# Mutating a minibinder against a fungal lipid transfer protein

The target is the phosphatidylglycerol/phosphatidylinositol transfer protein from Mycosarcoma maydis.

Target sequence: WEPTPGQGWQWSSCGTGDEVVNVESIVVSPDPPVPGQNLTVRAKGTVKDEVSDGTFADVIVKLGLIRLLARRFDVCEQARESNADLQCPLSAGEYELEHTVALPREIPPGKFNVHITGENQDGSNLLCLDLSIQFGFRR

Starting minibinder, 85 residues: GEEEEFLELETAFIVVSIYSYLAKKYGLKDELGEISALGLLKKLVENFSKEEVIEAIDLFEKRYGSPAYKKFKKIVLEEYKKYNQ

Folding the sequences together gives this model.
């Protein structure tokens, strides 16, 4: 797939192929995302082994050289707290998910990079994703 | 660990916006390397006067109408107290 239209959103895998979660597509609406508006994320992927309690994801958000966020999330706890459609234990299989977030209007203009990694409960690599979001300057 | 580098995301957005605005307005050419949002807050109070920063915060609050700017003002005032020690 090619995210060339709406050059304000891109994603790629930074994984080696051995990860428990293989993300196959991520589509956002609106594209590009707009501060102060809802953003809907639709993702498809394959899970190769069970994901259960103890699995975590590390999320780093940068704007240029400025690190805005660097936080570890307990994946199963987050799914329970948000009442996500997918819950642990998550068996191997193919999955689709849709999630809508309200973007704050305080988002400054610029290119945001999000790096997501993690480990499954057994210590194996969970996933590796790089996301790029351009806000402001032009639509 | 991560708590030391973590501001609430809304606060991090605002410090970036205020710093960028003031740097442009007063012609500050700084050479920022990799820096956290908390580190940028410290640079803000180091490089600009309290009056300049408060004026900018008030401008952005009027323009955007978010209560986050009042919260940020309190954070900035506390940071100036630390800086003047």

Every structure and binding outcome here is a computational estimate, and none has been measured.

1. What does L9V, in the binder's first helix, do? It is predicted to weaken binding. Leucine at this position rests against target L68, whereas valine finds no consistent partner, and binder F6 also loses touch with target L69. Both side chains are hydrophobic, but valine is shorter and probably cannot reach across the gap. The starting design remains the current lead.

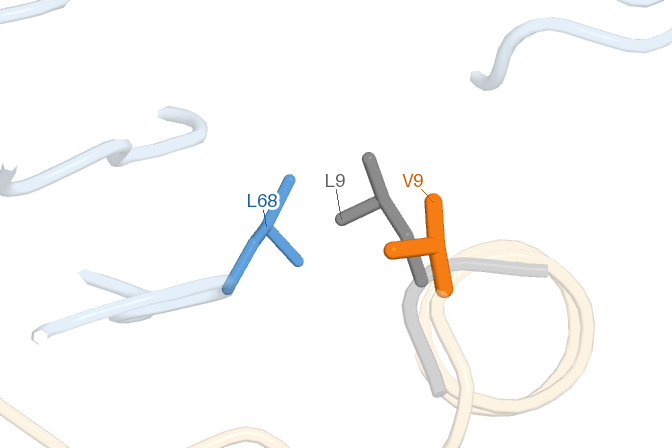
L9V beside target L68, with the old side chain in gray, the new one in orange and the target in blue. Only one of the repeated predictions is pictured each time, with dashes for its possible hydrogen bonds; the text counts only contacts that most of the models share.

2. How does S20Y, farther along that helix, fare? This mutation is predicted to strengthen binding. The small serine has no lasting contact with the target, but tyrosine reaches target P109. Aromatic rings sit well against proline, which may explain the gain. Binder S17 also picks up a hydrogen bond to target E106, and binder F60 settles against the same glutamate. This candidate becomes the current lead.

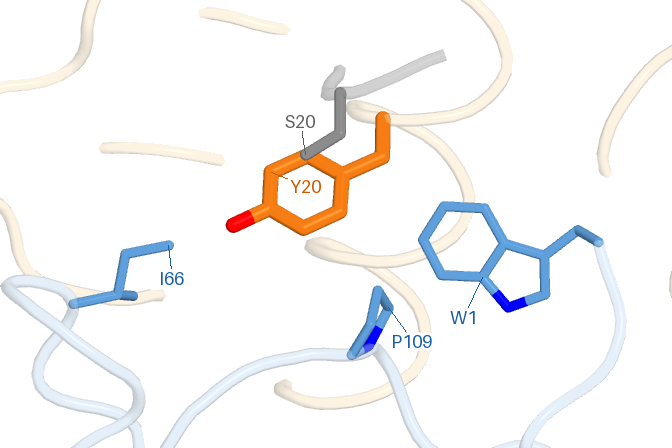
S20Y with target W1, I66 and P109.

3. What happens when L7Q, L9M and A37E are made together? Predicted binding weakens sharply. In the current lead, binder L7 grazes target L68 and L69, binder L9 lies against target V61 and L68, and binder A37 shares a backbone hydrogen bond with target R67. The candidate cannot be placed reliably on the target, so its new contacts are unknown. Polar side chains may suit these largely hydrophobic strands poorly, but no single mutation can be blamed, and none is kept.

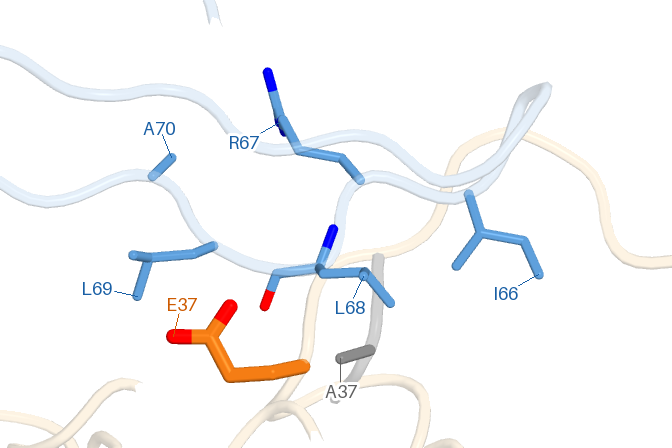
A37E with target I66, R67, L68, L69 and A70.

4. What comes of K24E, a charge reversal in the first helix? The prediction is slightly stronger binding. Neither lysine nor glutamate holds a steady target contact in this comparison. Elsewhere, binder L9 parts from target V61, and binder Y64 loses its hydrogen bond to the backbone of target W1, so the contacts do not explain the small gain. K24E joins S20Y in the current lead.

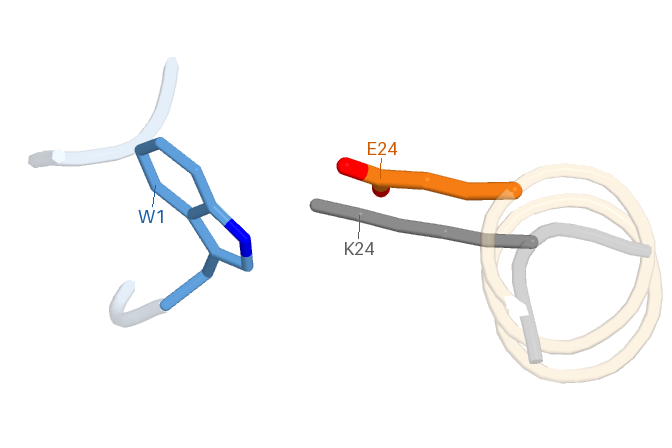
K24E with target W1.

5. How do L7I, E46R and K71E work as a set? Together they are predicted to strengthen binding. Isoleucine, in the binder's opening loop, skims target L68, L69 and R71, where leucine skims only L68. Binder positions 46 and 71, in the second and fourth helices, have no regular target partner before or after. The clearer change is at binder R63, which gains hydrogen bonds to target R105 and the backbone of target W1. The effect may be indirect, and the credit cannot be divided. All three mutations pass into the current lead.

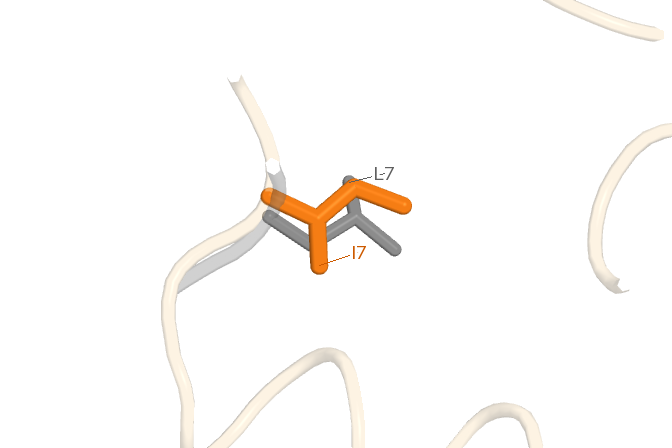
L7I, with no target residue near enough to draw.

6. What if position 24 changes again, with E24Y? Binding is predicted to weaken slightly. In the model of the current lead, binder E24 now lies against target W1 and forms a salt bridge with target R139. Tyrosine keeps neither contact, and binder R63 loses its hydrogen bond to target W1. An uncharged ring cannot replace a charge pair, which may account for the small cost. E24 stays.

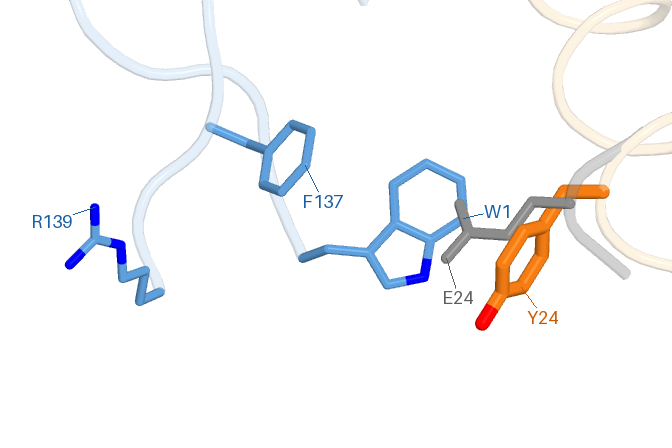
E24Y with target W1, F137 and R139.

7. Where do the loop mutations L32I and G33E, plus Y69R in the fourth helix, take the design? They are predicted to weaken binding. Binder residue 32 moves from target I66 to L65, residue 33 still only brushes target L65, and residue 69 gives up a faint contact with target E106. Binder S17 and R63 also lose their hydrogen bonds to the target. Those losses plausibly outweigh some new packing elsewhere, though they cannot be traced to one mutation. The current lead stands.

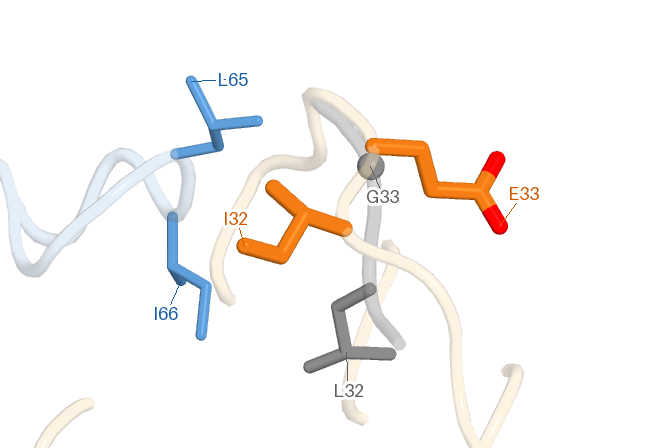
L32I and G33E with target L65 and I66.

8. What does Y69K do by itself? Weaker binding is predicted. Lysine forms a salt bridge with target E106, which the tyrosine hardly reaches. However, binder R63 loses its hydrogen bonds to target W1 and R105, and binder Y64 leaves target R105 and contacts target E2. The new charge pair seems to come at the expense of the surrounding interactions, so it pays to look beyond the mutated residue. The current lead keeps Y69.

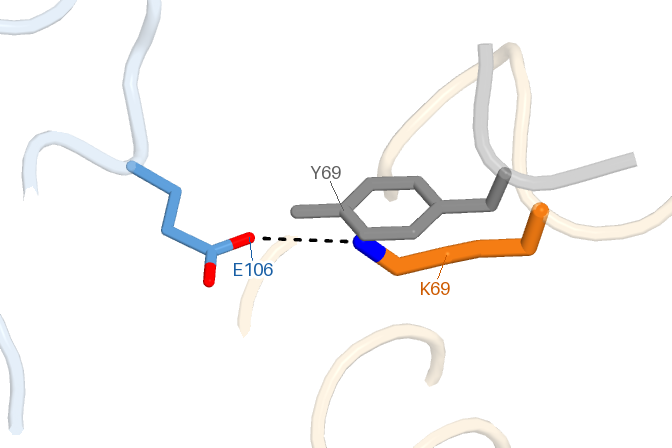
Y69K with target E106.

9. How does the design respond to Y64H, in the third helix? This candidate is predicted to weaken binding greatly. Tyrosine lies against target R105 and E106 while hydrogen bonding to the backbone of target W1. Histidine stays against E106 and forms a hydrogen bond with it, but loses W1 and R105, probably because the smaller ring cannot span the site. The disruption extends to the first helix, where binder F13 loses target P104 and P108, and binder S17 loses its bond to target E106. Y64 is retained.

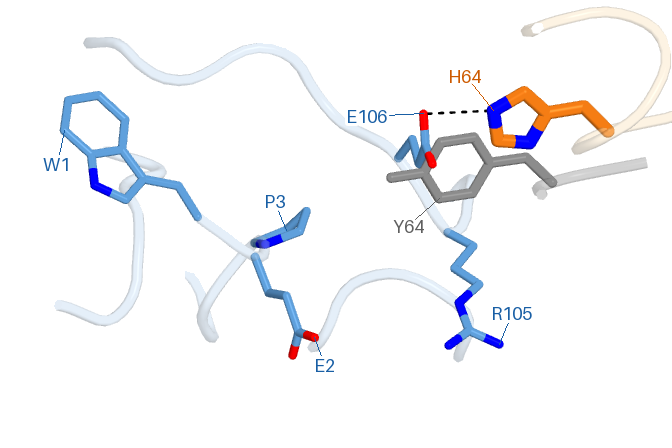
Y64H with target W1, E2, P3, R105 and E106.

10. What follows from Y20F, which removes a hydroxyl group? The mutation is predicted to weaken binding. In the current lead, tyrosine nestles against target W1 and P109, whereas phenylalanine contacts target I66 instead. An aromatic ring alone is apparently not enough. The hydroxyl may help position the ring, although no hydrogen bond from it to the target is identified. Tyrosine stays.

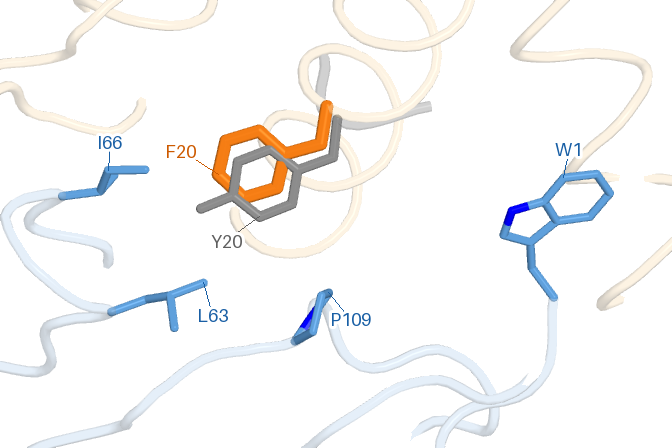
Y20F with target W1, L63, I66 and P109.

11. What about I35E, S36E and A37Y, where a loop runs into the second helix? Modelled binding becomes far weaker. In the current lead, the backbone of binder I35 hydrogen bonds to the backbone of target L65 and R67, while its side chain rests on target I66. Binder S36 makes only glancing contact, and binder A37 continues the backbone pairing with target R67. No dependable bound arrangement emerges for the candidate. Putting a charge where isoleucine meets a hydrophobic partner is a plausible cause, but I35E is not tested alone. The set is discarded.

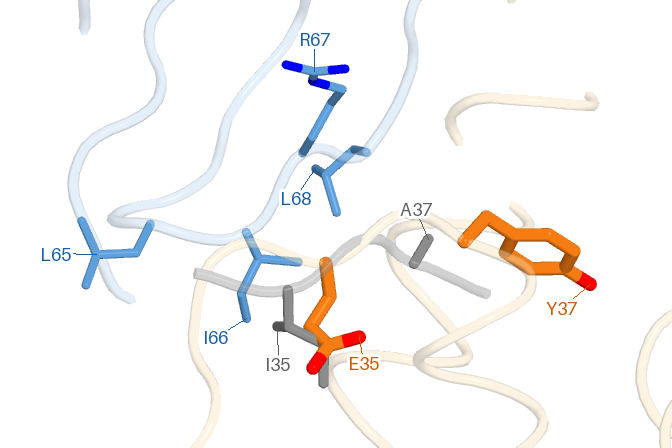
I35E and A37Y with target L65, I66, R67 and L68.

12. How does the combination of I7F, S17D and Y20L turn out? It is predicted to weaken binding. Phenylalanine at position 7 remains peripheral, just grazing target L69. Aspartate at 17 touches target P108 but loses serine's hydrogen bond to target E106, a fellow acid that it would tend to repel. Leucine at 20 keeps neither of tyrosine's contacts with target W1 and P109. Either of the last two changes could contribute, and the current lead is unchanged.

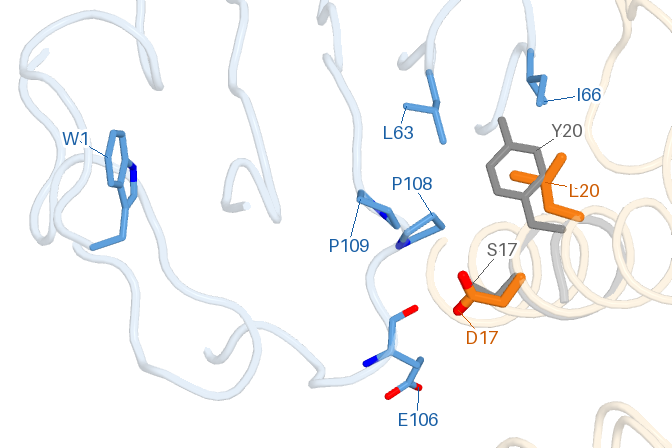
S17D and Y20L with target W1, L63, I66, E106, P108 and P109.

13. What is the effect of L32I, S36D and Y64M? Binding is expected to weaken. Binder residue 32 trades its packing against target I66 for a light touch on L65, while the new aspartate at 36 turns a glancing contact with target R67 into a salt bridge. Methionine at 64 holds on to target R105 but lacks tyrosine's contacts with W1 and E106. The whole binder shifts, and its Y20 comes away from target P109. The salt bridge apparently cannot offset the combined losses, and the candidate is set aside.

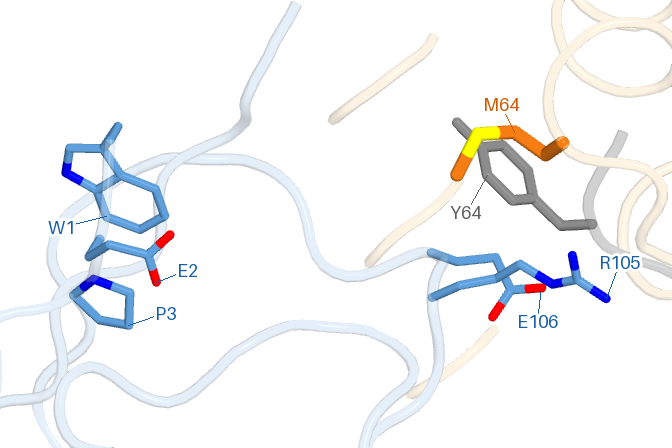
Y64M with target W1, E2, P3, R105 and E106.

14. What does A37W, in the second helix, bring? Predicted binding stays about the same. Tryptophan preserves alanine's backbone hydrogen bond with target R67 and adds packing against target L68, while binder F60 loses contact with target E106. There seems to be room for a large side chain here, but no net reward for it. The current lead keeps A37.

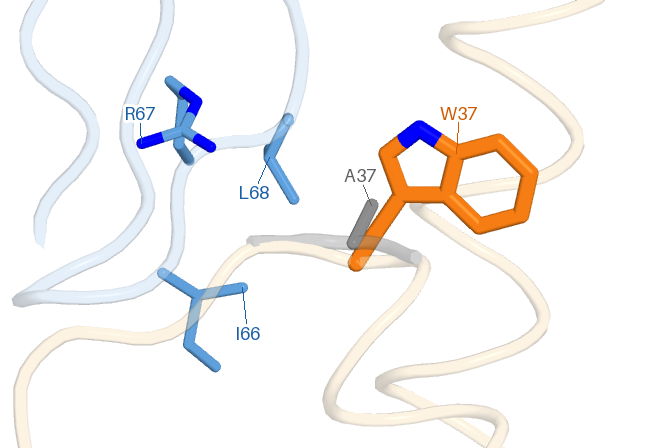
A37W with target I66, R67 and L68.

The best design overall is candidate 5, which carries L7I, S20Y, K24E, E46R and K71E. It is predicted to bind far more strongly than the starting design, with moderate confidence in the modelled interface.

Final sequence: GEEEEFIELETAFIVVSIYYYLAEKYGLKDELGEISALGLLKKLVRNFSKEEVIEAIDLFEKRYGSPAYKEFKKIVLEEYKKYNQ

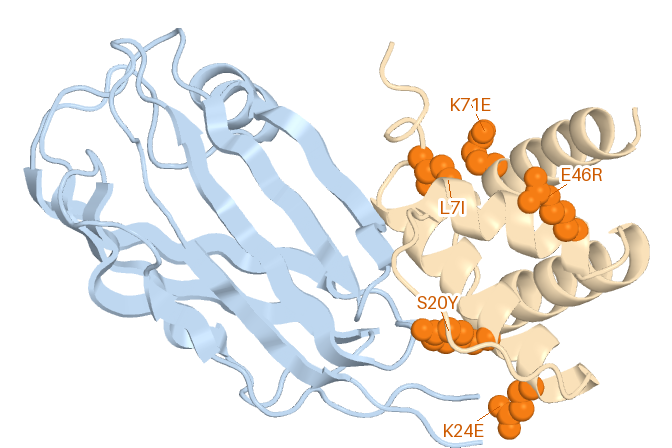
The final complex, with the target in pale blue, the binder in pale orange and the side chains that differ from the start as orange spheres.

The predictions favor a binder that covers the target's hydrophobic strands and the neighboring proline-rich loop. Binder L9, A12, F13 and V16 do this from the first helix, with F13 spanning target L68, P104, I107, P108 and F112. Position 9 appears to need the reach of leucine. Alongside them, binder I35 and A37 pair with the target backbone at L65 and R67, while hydrophobic side chains at binder positions 32 and 35 cover target I66. Position 37 accepts either alanine or tryptophan.

Around target W1 and R105 to P109, the models prefer tyrosine at binder positions 20 and 64, where the other rings tried fall short. The best design supports these with a small hydrogen bond donor at 17 facing target E106, an arginine at 63 bonding to target W1 and R105 and, as a milder preference, a glutamate at 24 near target R139.

The predictions argue against shortening binder residues 9, 20 or 64, and against a positive charge at 69. They also suggest caution with acids at 17 and 35 to 37, although these are tried only alongside other mutations. A new salt bridge is not favored when it comes at the cost of established packing and hydrogen bonds.